The target is the oxidoreductase FAD/NAD(P)-binding domain-containing protein from Katanobacteria.

Target sequence: MFLATGSGCAPFRCMIEHALREKGYTKPITLYIGLNHSQDVFWIDYLENLKREFTNFNYKIAVWKPDNSWKGHVGFITDLVKQDYPDASQCSAYLCGAKPMIDSATELLKQLGCLEKRIYMEKF

Starting nanobody, numbered sequentially rather than by an antibody scheme: EVQLVESGGGLVQAGGSLRLSCAASGSIPSDNVMGWYRQAPGKQRVVVASITNEGDTYYSNSVKGRFTISRDNAKNTVYLQMNSLKPEDTAVYYCWLSDPLYRSYWGQGTQVTVSS

The predicted pose of the binder on its target:
Amino acid sequence: MFLATGSGCAPFRCMIEHALREKGYTKPITLYIGLNHSQDVFWIDYLENLKREFTNFNYKIAVWKPDNSWKGHVGFITDLVKQDYPDASQCSAYLCGAKPMIDSATELLKQLGCLEKRIYMEKF
Amino acid sequence: EVQLVESGGGLVQAGGSLRLSCAASGSIPSDNVMGWYRQAPGKQRVVVASITNEGDTYYSNSVKGRFTISRDNAKNTVYLQMNSLKPEDTAVYYCWLSDPLYRSYWGQGTQVTVSS
């Protein structure tokens, strides 16, 4: 799984495309994108095209302070991860973005059984 | 720590009204979002409404025009006025608070049951 806030999404695009296109990775990949405002949403056409091309790829967006046109999740991507992976013992996780998100996600993933050595908080 | 206490749930006939309250206590940052989620049996928890400390509101499409969210910042209390209730509104309603440190707090939930 990949968890990003704000511009932290940029390095993950290259990593995900490399895994899907060049390595032929077939296990599930989910990209979680956390934003403060619904006008900050970006890459929708790109992400929808990637999801159509690769059946093992999915993405989810959470907006903390949306306007009334927003139809997705309201809150934090960590809420979505907890919902999707009540047991994360078989997951690898890549974290990039705001320090509060990285700290909260790391704590949650450990509580869900993700091995600390499989949690990567690197600048990509 | 933040604690959230919901009240005001219950059984009501379709077309009726209920008012939910949620009081927050503890160390509450001034920049926060409070709101309500609901979870129907066998379904995922979904947003109903949210309100910022500045009073900006959000409503899901399913409740627009029927539900009104408000807050009293002096009491750290959020309210949900639910009008024109439908059986589809039957769920456990959870109070929710979030802050800029990526912390989410949830109440224990209050049951709302709308009979036809």
């Amino acid at each position: 799984m990949f968890l990003a806030t704000g511009s932290g999404c940029a390095p993950f695009r290259c990593m995900i495309e490399h895994a899907l296109r060049e390595k032929g990775y077939t296990k599930p990949i989910t990209l979680y994108i956390g934003l403060n405002h619904s006008q900050d949403v970006f890459w929708i056409d790109y992400l929808e095209n990637l999801k159509r091309e690769f059946t093992n790829f999915n993405y989810k967006i959470a907006v903390w302070k949306p306007d009334n046109s927003w139809k997705g999740h309201v809150g934090f991507i960590t809420d979505l991860v907890k919902q999707d992976y009540p047991d994360a013992s078989q997951c690898s996780a890549y974290l990039c973005g705001a320090k509060p998100m990285i700290d909260s996600a790391t704590e949650l993933l450990k509580q869900l059984g993700c091995l600390e050595k499989r949690i990567y908080m690197e600048k990509f | 720590e933040v604690q959230l206490v919901e009240s005001g749930g219950g059984l009501v006939q379709a077309g009726g009204s209920l008012r939910l309250s949620c009081a927050a206590s503890g160390s509450i940052p001034s920049d926060n979002v409070m709101g309500w989620y609901r979870q129907a049996p066998g379904k995922q928890r979904v947003v109903v409404a949210s309100i910022t400390n500045e009073g900006d509101t959000y409503y899901s499409n399913s409740v627009k025009g029927r539900f009104t969210i408000s807050r009293d910042n002096a009491k750290n209390t959020v309210y949900l006025q639910m009008n024109s209730l439908k059986p589809e509104d039957t769920a456990v309603y959870y109070c929710w608070l979030s802050d800029p440190l990526y912390r989410s707090y949830w109440g224990q939930g209050t049951q709302v049951t709308v009979s036809s």

All structures and binding effects described here were computed, and none was measured.

## Variant 1: V33M

V33M, in the binder's CDR1, was predicted to impair binding. Methionine lay against target W64 and K65, as valine had. Elsewhere, binder L101 gained contact with target P100, but binder Y58, S98 and Y102 each lost some packing, suggesting that the longer side chain shifted the fit. The starting design remained the reference.

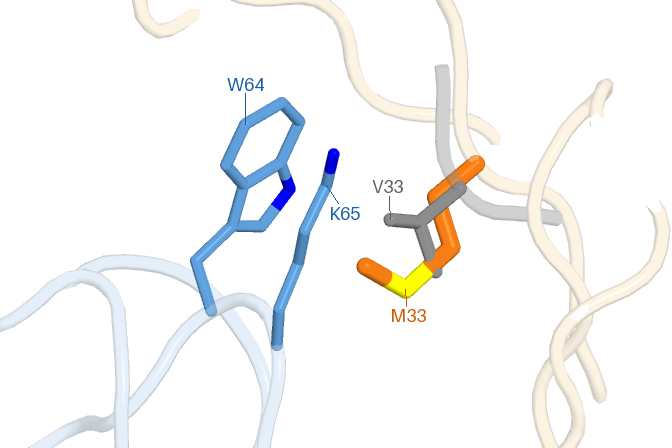
V33M beside target W64 and K65, with the old side chain in gray, the new one in orange and target residues in blue. Here and below, any dashes link polar atoms that lie close in one sampled model; the text counts only contacts that most of the models share.

## Variant 2: V33T

V33T brought a large predicted loss. The complex could not be modelled reliably. Threonine has nearly valine's shape but trades a methyl for a hydroxyl, so the surface formed by target W64 and K65 may need a nonpolar partner as well as a compact one.

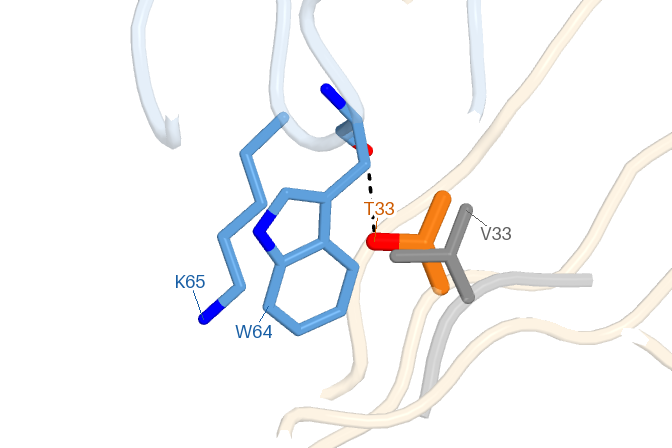
V33T with target W64 and K65.

## Variant 3: D31L and S98P

Together, D31L and S98P were predicted to be very harmful. Binder D31 in CDR1 had formed a salt bridge with target K65, while S98 in CDR3 had hydrogen-bonded to target W64 and rested against W64 and F76. Neither new side chain can make those polar bonds, but with no dependable placement of the binder, the cause stayed unresolved.

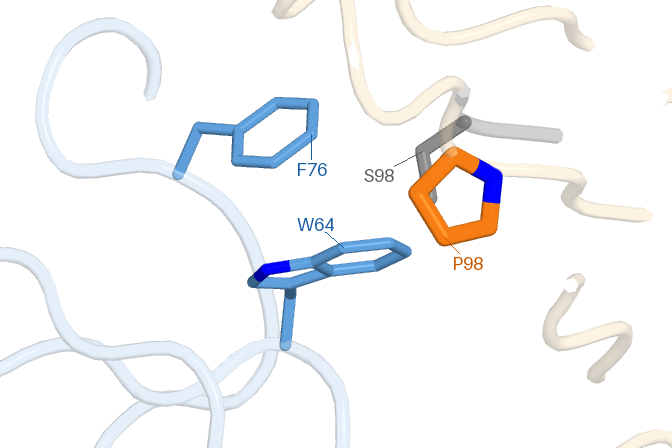
S98P with target W64 and F76.

## Variant 4: S104Y

S104Y, in CDR3, was predicted to be harmless but no help. Tyrosine kept serine's hydrogen bond to target D79 and added packing against F76 and D79. Binder Y37 and V47, however, lost their contacts with target V74, which may have offset the additions. The reference kept its serine.

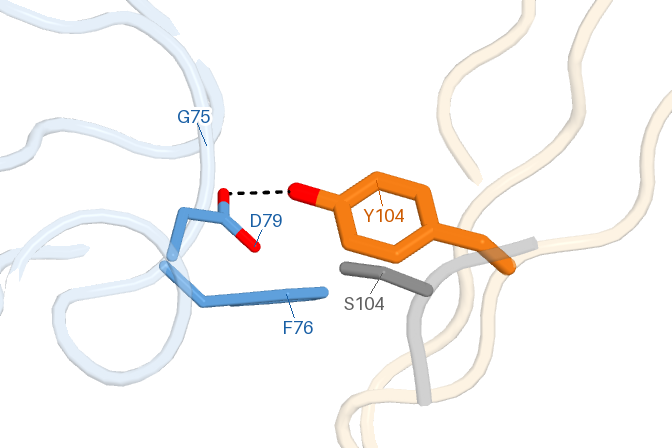
S104Y with target G75, F76 and D79.

## Variant 5: T52D and Y58M

The CDR2 pair T52D and Y58M was predicted to impair binding severely. Binder T52 had touched target K65, and Y58 had covered target P66, N68, W70 and V74 while hydrogen-bonding to the W70 backbone. No trustworthy complex emerged. Methionine lacks both the ring and the hydrogen-bond donor, though the new charge at 52 could also have been responsible.

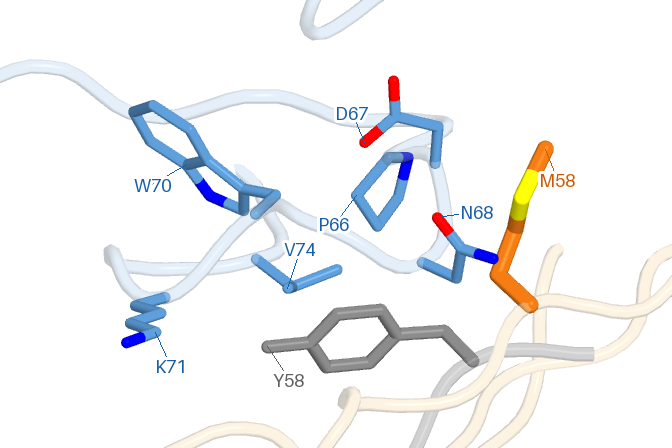
Y58M with target P66, D67, N68, W70, K71 and V74.

## Variant 6: P29L and Y58W

Combining P29L with Y58W was predicted to improve binding. Binder position 29, in CDR1, had no persistent target contact with either residue. Tryptophan at 58 retained the packing against target P66 and V74 and the hydrogen bond to the W70 backbone. It gave up packing with N68 and W70, and binder Y59 lost its backbone bond to target N68.

These contacts do not explain the gain. The broader ring may fit better, or leucine may have relaxed CDR1, but neither substitution was tested alone. Both were carried into the new reference.

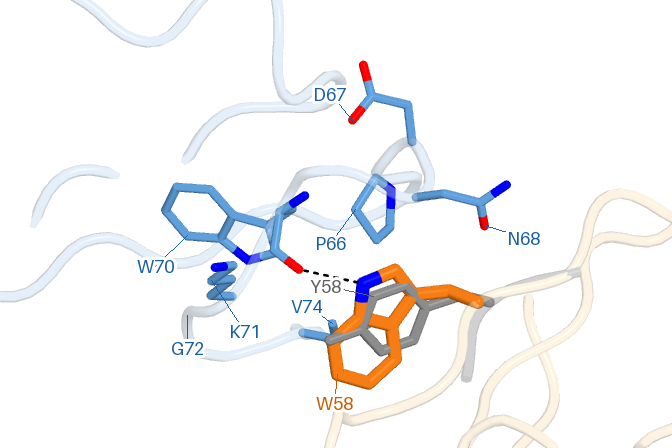
Y58W with target P66, D67, N68, W70, K71, G72 and V74.

## Variant 7: D31V and R103L

A large predicted loss followed D31V and R103L. The binder's position became uncertain. Valine removed the charge that had paired with target K65, whereas R103 in CDR3 had only grazed target F76. The missing salt bridge is a plausible cause, as in variant 3, although a second substitution was present both times.

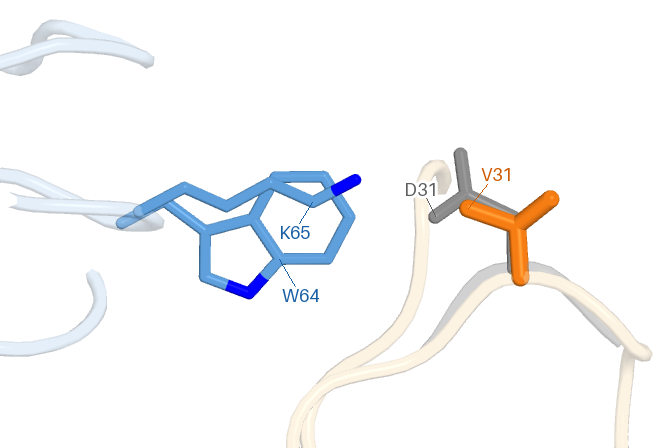
D31V near target W64 and K65, with the variant laid onto the earlier design's pose.

## Variant 8: S98D and S104G

S98D with S104G was predicted to be strongly harmful. No reliable arrangement was found for the two proteins. Aspartate would bring a charge beside the rings of target W64 and F76, and glycine cannot supply the side-chain hydrogen bond to target D79. Either could have unsettled CDR3.

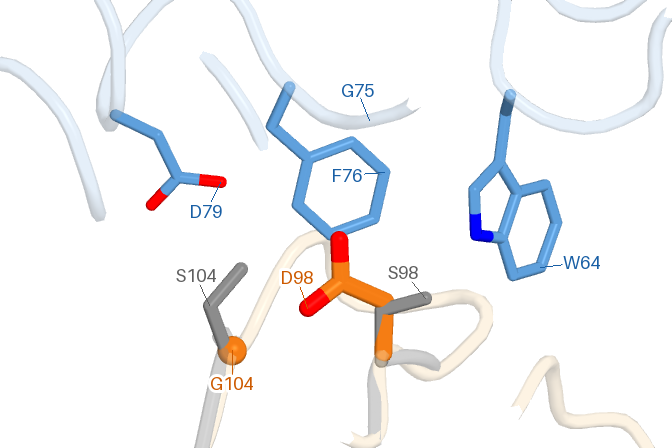
S98D and S104G near target W64, G75, F76 and D79, with the variant laid onto the earlier design's pose.

## Variant 9: D99L and Y102V

For D99L and Y102V, both in CDR3, the prediction was a severe loss. Binder D99 had only brushed target W64 and F76. Binder Y102 had nestled among target F76, I77, T78, P100, M101 and S104, hydrogen-bonding to the I77 backbone and, through its own backbone, to target S104. The variant had no credible bound model. Valine is probably too short for that pocket, though D99L may have contributed.

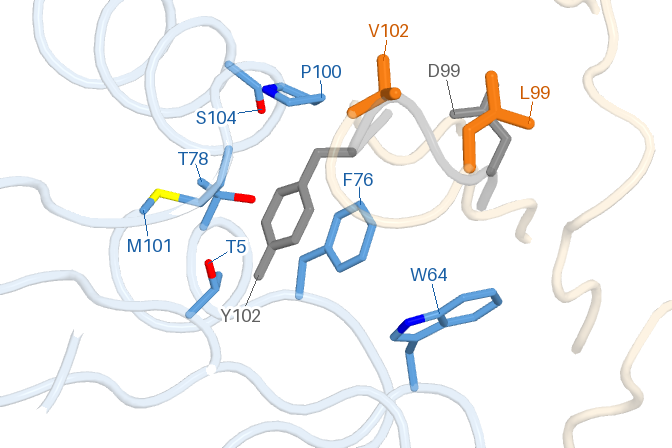
Y102V and D99L with target T5, W64, F76, T78, P100, M101 and S104.

## Variant 10: N53D and S98I

N53D plus S98I was predicted to impair binding. In CDR2, aspartate at 53 formed no lasting contact, although asparagine had been just within reach of target K65. Isoleucine at 98 still lay against target W64 and F76 but lost the hydrogen bond to W64. Binder K64 also came near target K71, a like charge. The lost bond may have mattered, but its effect was not isolated.

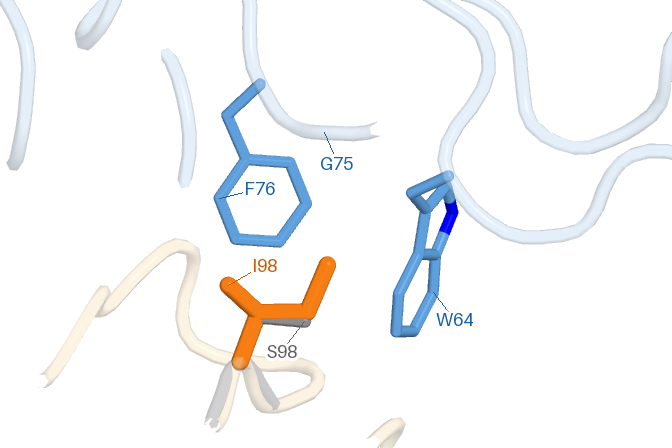
S98I with target W64, G75 and F76.

## Variant 11: S50K

On its own, S50K was predicted to be very harmful. This CDR2 serine had made only marginal contact with target V74, yet with lysine the binder could not be placed with any certainty. A long, charged side chain probably fits poorly beside that hydrophobic residue.

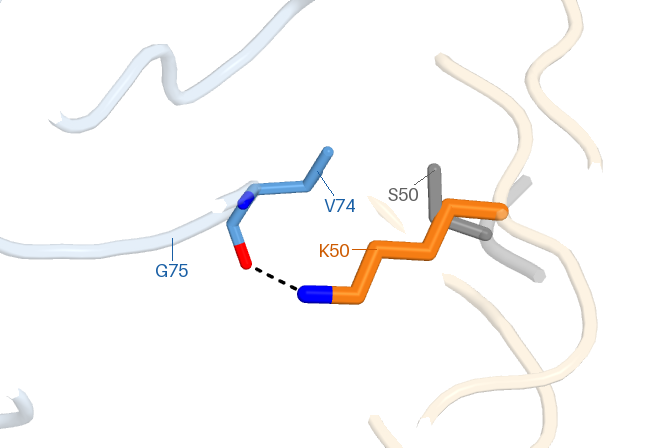
S50K with target V74 and G75.

## Variant 12: W96S

W96S, at the base of CDR3, gave a predicted gain. Tryptophan had pressed against target V74 and G75, while serine made no consistent contact. Binder framework residue N61 now touched and hydrogen-bonded to target K71. Meanwhile, binder Y37 lost contact with target H73, and binder K64 lost its bond to the target N68 backbone and sat near the like-charged K71.

Removing the bulky ring may have let the nanobody settle differently, outweighing those costs. This variant became the reference, carrying P29L, Y58W and W96S.

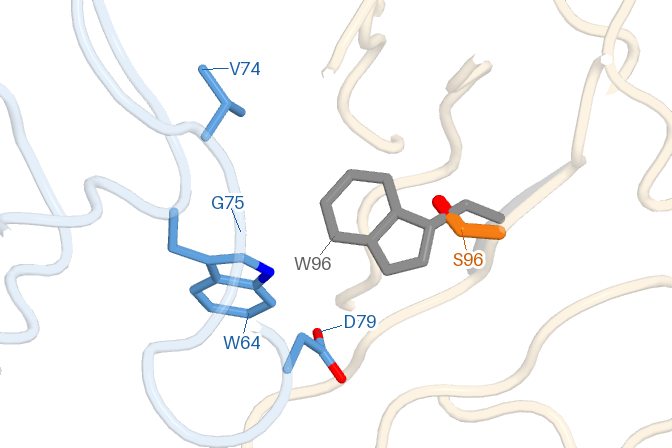
W96S with target W64, V74, G75 and D79.

## Variant 13: L101Y and Y102L

The neighboring substitutions L101Y and Y102L were predicted to impair binding greatly. Tyrosine at binder position 101 made fuller contact with target P100. Leucine at 102, however, reached only target F76 and M101 and lost the hydrogen bonds to target I77 and S104. Binder R45 and N61 also lost their bonds to target Q83 and K71, respectively. A ring next door apparently could not replace the one in the pocket.

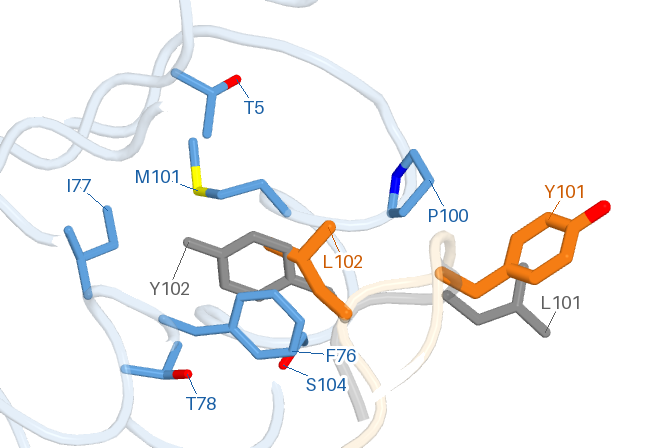
Y102L and L101Y with target T5, F76, I77, T78, P100, M101 and S104.

## Variant 14: V33Y

V33Y produced a large predicted loss. Tyrosine kept contact with target W64 and K65 and extended to P66, and binder Y59 regained its backbone bond to target N68. But binder R45 lost its backbone bond to target Q83, and binder N61 no longer rested against target K71. As with methionine, extra bulk here seemed to disturb distant contacts.

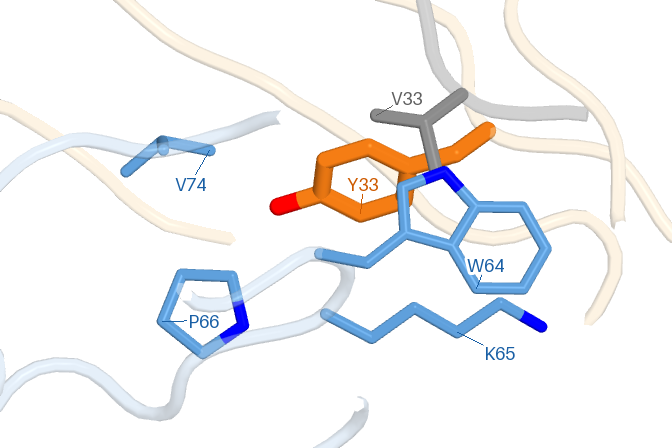
V33Y with target W64, K65, P66 and V74.

## Variant 15: Y102H

Y102H was predicted to be harmful. Histidine preserved contact with target F76, P100 and M101 and the backbone bond to target S104. It lost the packing with target I77, T78 and S104, along with the hydrogen bond to I77. This lone substitution suggests that a smaller ring only partly fills the role, and that tyrosine's reach and hydroxyl matter.

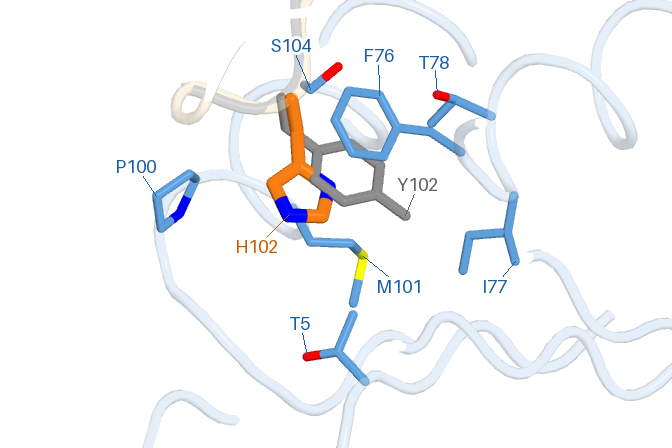
Y102H with target T5, F76, I77, T78, P100, M101 and S104.

## Variant 16: Y102S and S104V

Pairing Y102S with S104V was predicted to impair binding heavily. The modelling settled on no convincing complex. Serine has a hydroxyl but is probably too short to reach the target I77 backbone, and valine cannot keep the side-chain bond to target D79. Their separate effects are unknown.

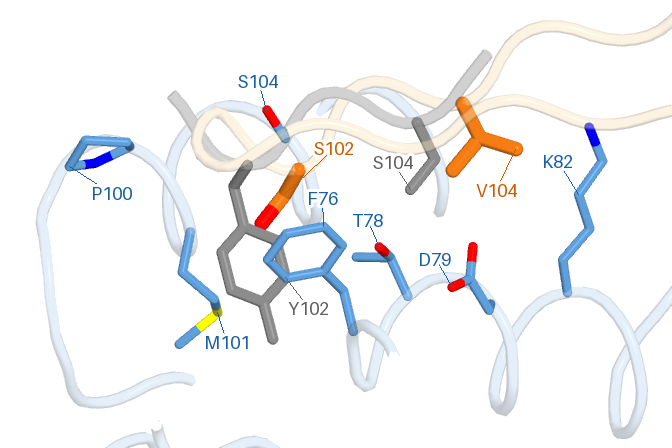
Y102S and S104V with target F76, T78, D79, K82, P100, M101 and S104.

## Variant 17: S50E and L101N

S50E and L101N together gave a large predicted loss. Glutamate at 50 leaned on target V74, which serine had only skimmed, while binder Y37 lost its hydrogen bond to the V74 backbone and binder V47 lost its contact there. Asparagine at 101 stayed as peripheral to target P100 as leucine had been. Given the lysine result, crowding or burying either charge at 50 is the likelier explanation, though L101N was not tested separately.

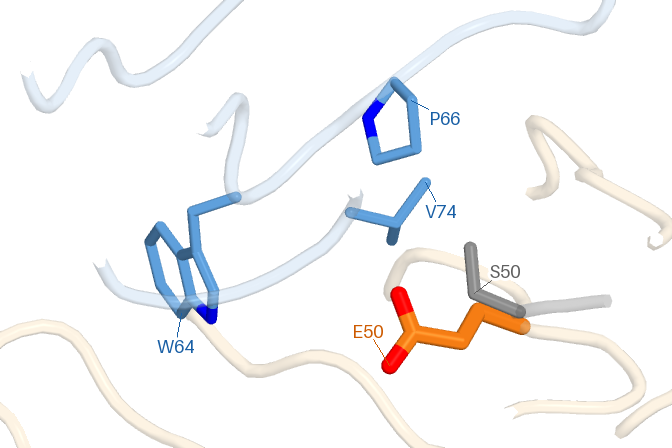
S50E with target W64, P66 and V74.

## What this target wants from a binder

The best design was variant 12, with P29L, Y58W and W96S. It was predicted to bind far better than the starting nanobody, and its modelled interface was moderately confident.

Final sequence: EVQLVESGGGLVQAGGSLRLSCAASGSILSDNVMGWYRQAPGKQRVVVASITNEGDTWYSNSVKGRFTISRDNAKNTVYLQMNSLKPEDTAVYYCSLSDPLYRSYWGQGTQVTVSS

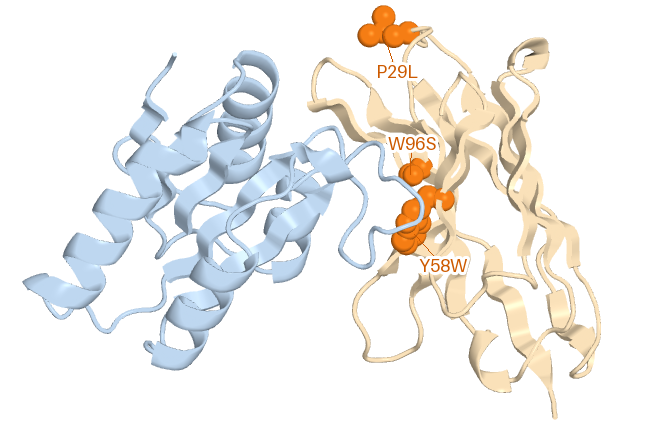
The whole final complex, with the target in pale blue, the binder in pale orange and side chains that differ from the start as orange spheres.

The predictions favor tyrosine at binder position 102, filling the pocket around target F76, P100 and M101 and bonding to the I77 backbone. They also favor a large aromatic hydrogen-bond donor at 58, over target P66 and V74, and a compact, nonpolar valine at 33, against target W64 and K65.

On less direct evidence from paired substitutions, they favor an acid at binder 31 for target K65, serine at 98 for target W64, and a hydroxyl at 104 for target D79, where serine and tyrosine both served. Near target V74, small side chains were preferred at binder 50 and 96, with framework Y37 and V47 making the contacts.

The predictions argue against bulk or polarity at binder 33, long charged residues at 50, and smaller replacements at 102. Extra local contact was a poor guide: it often came with losses elsewhere, while removing a contacting tryptophan gave a predicted gain.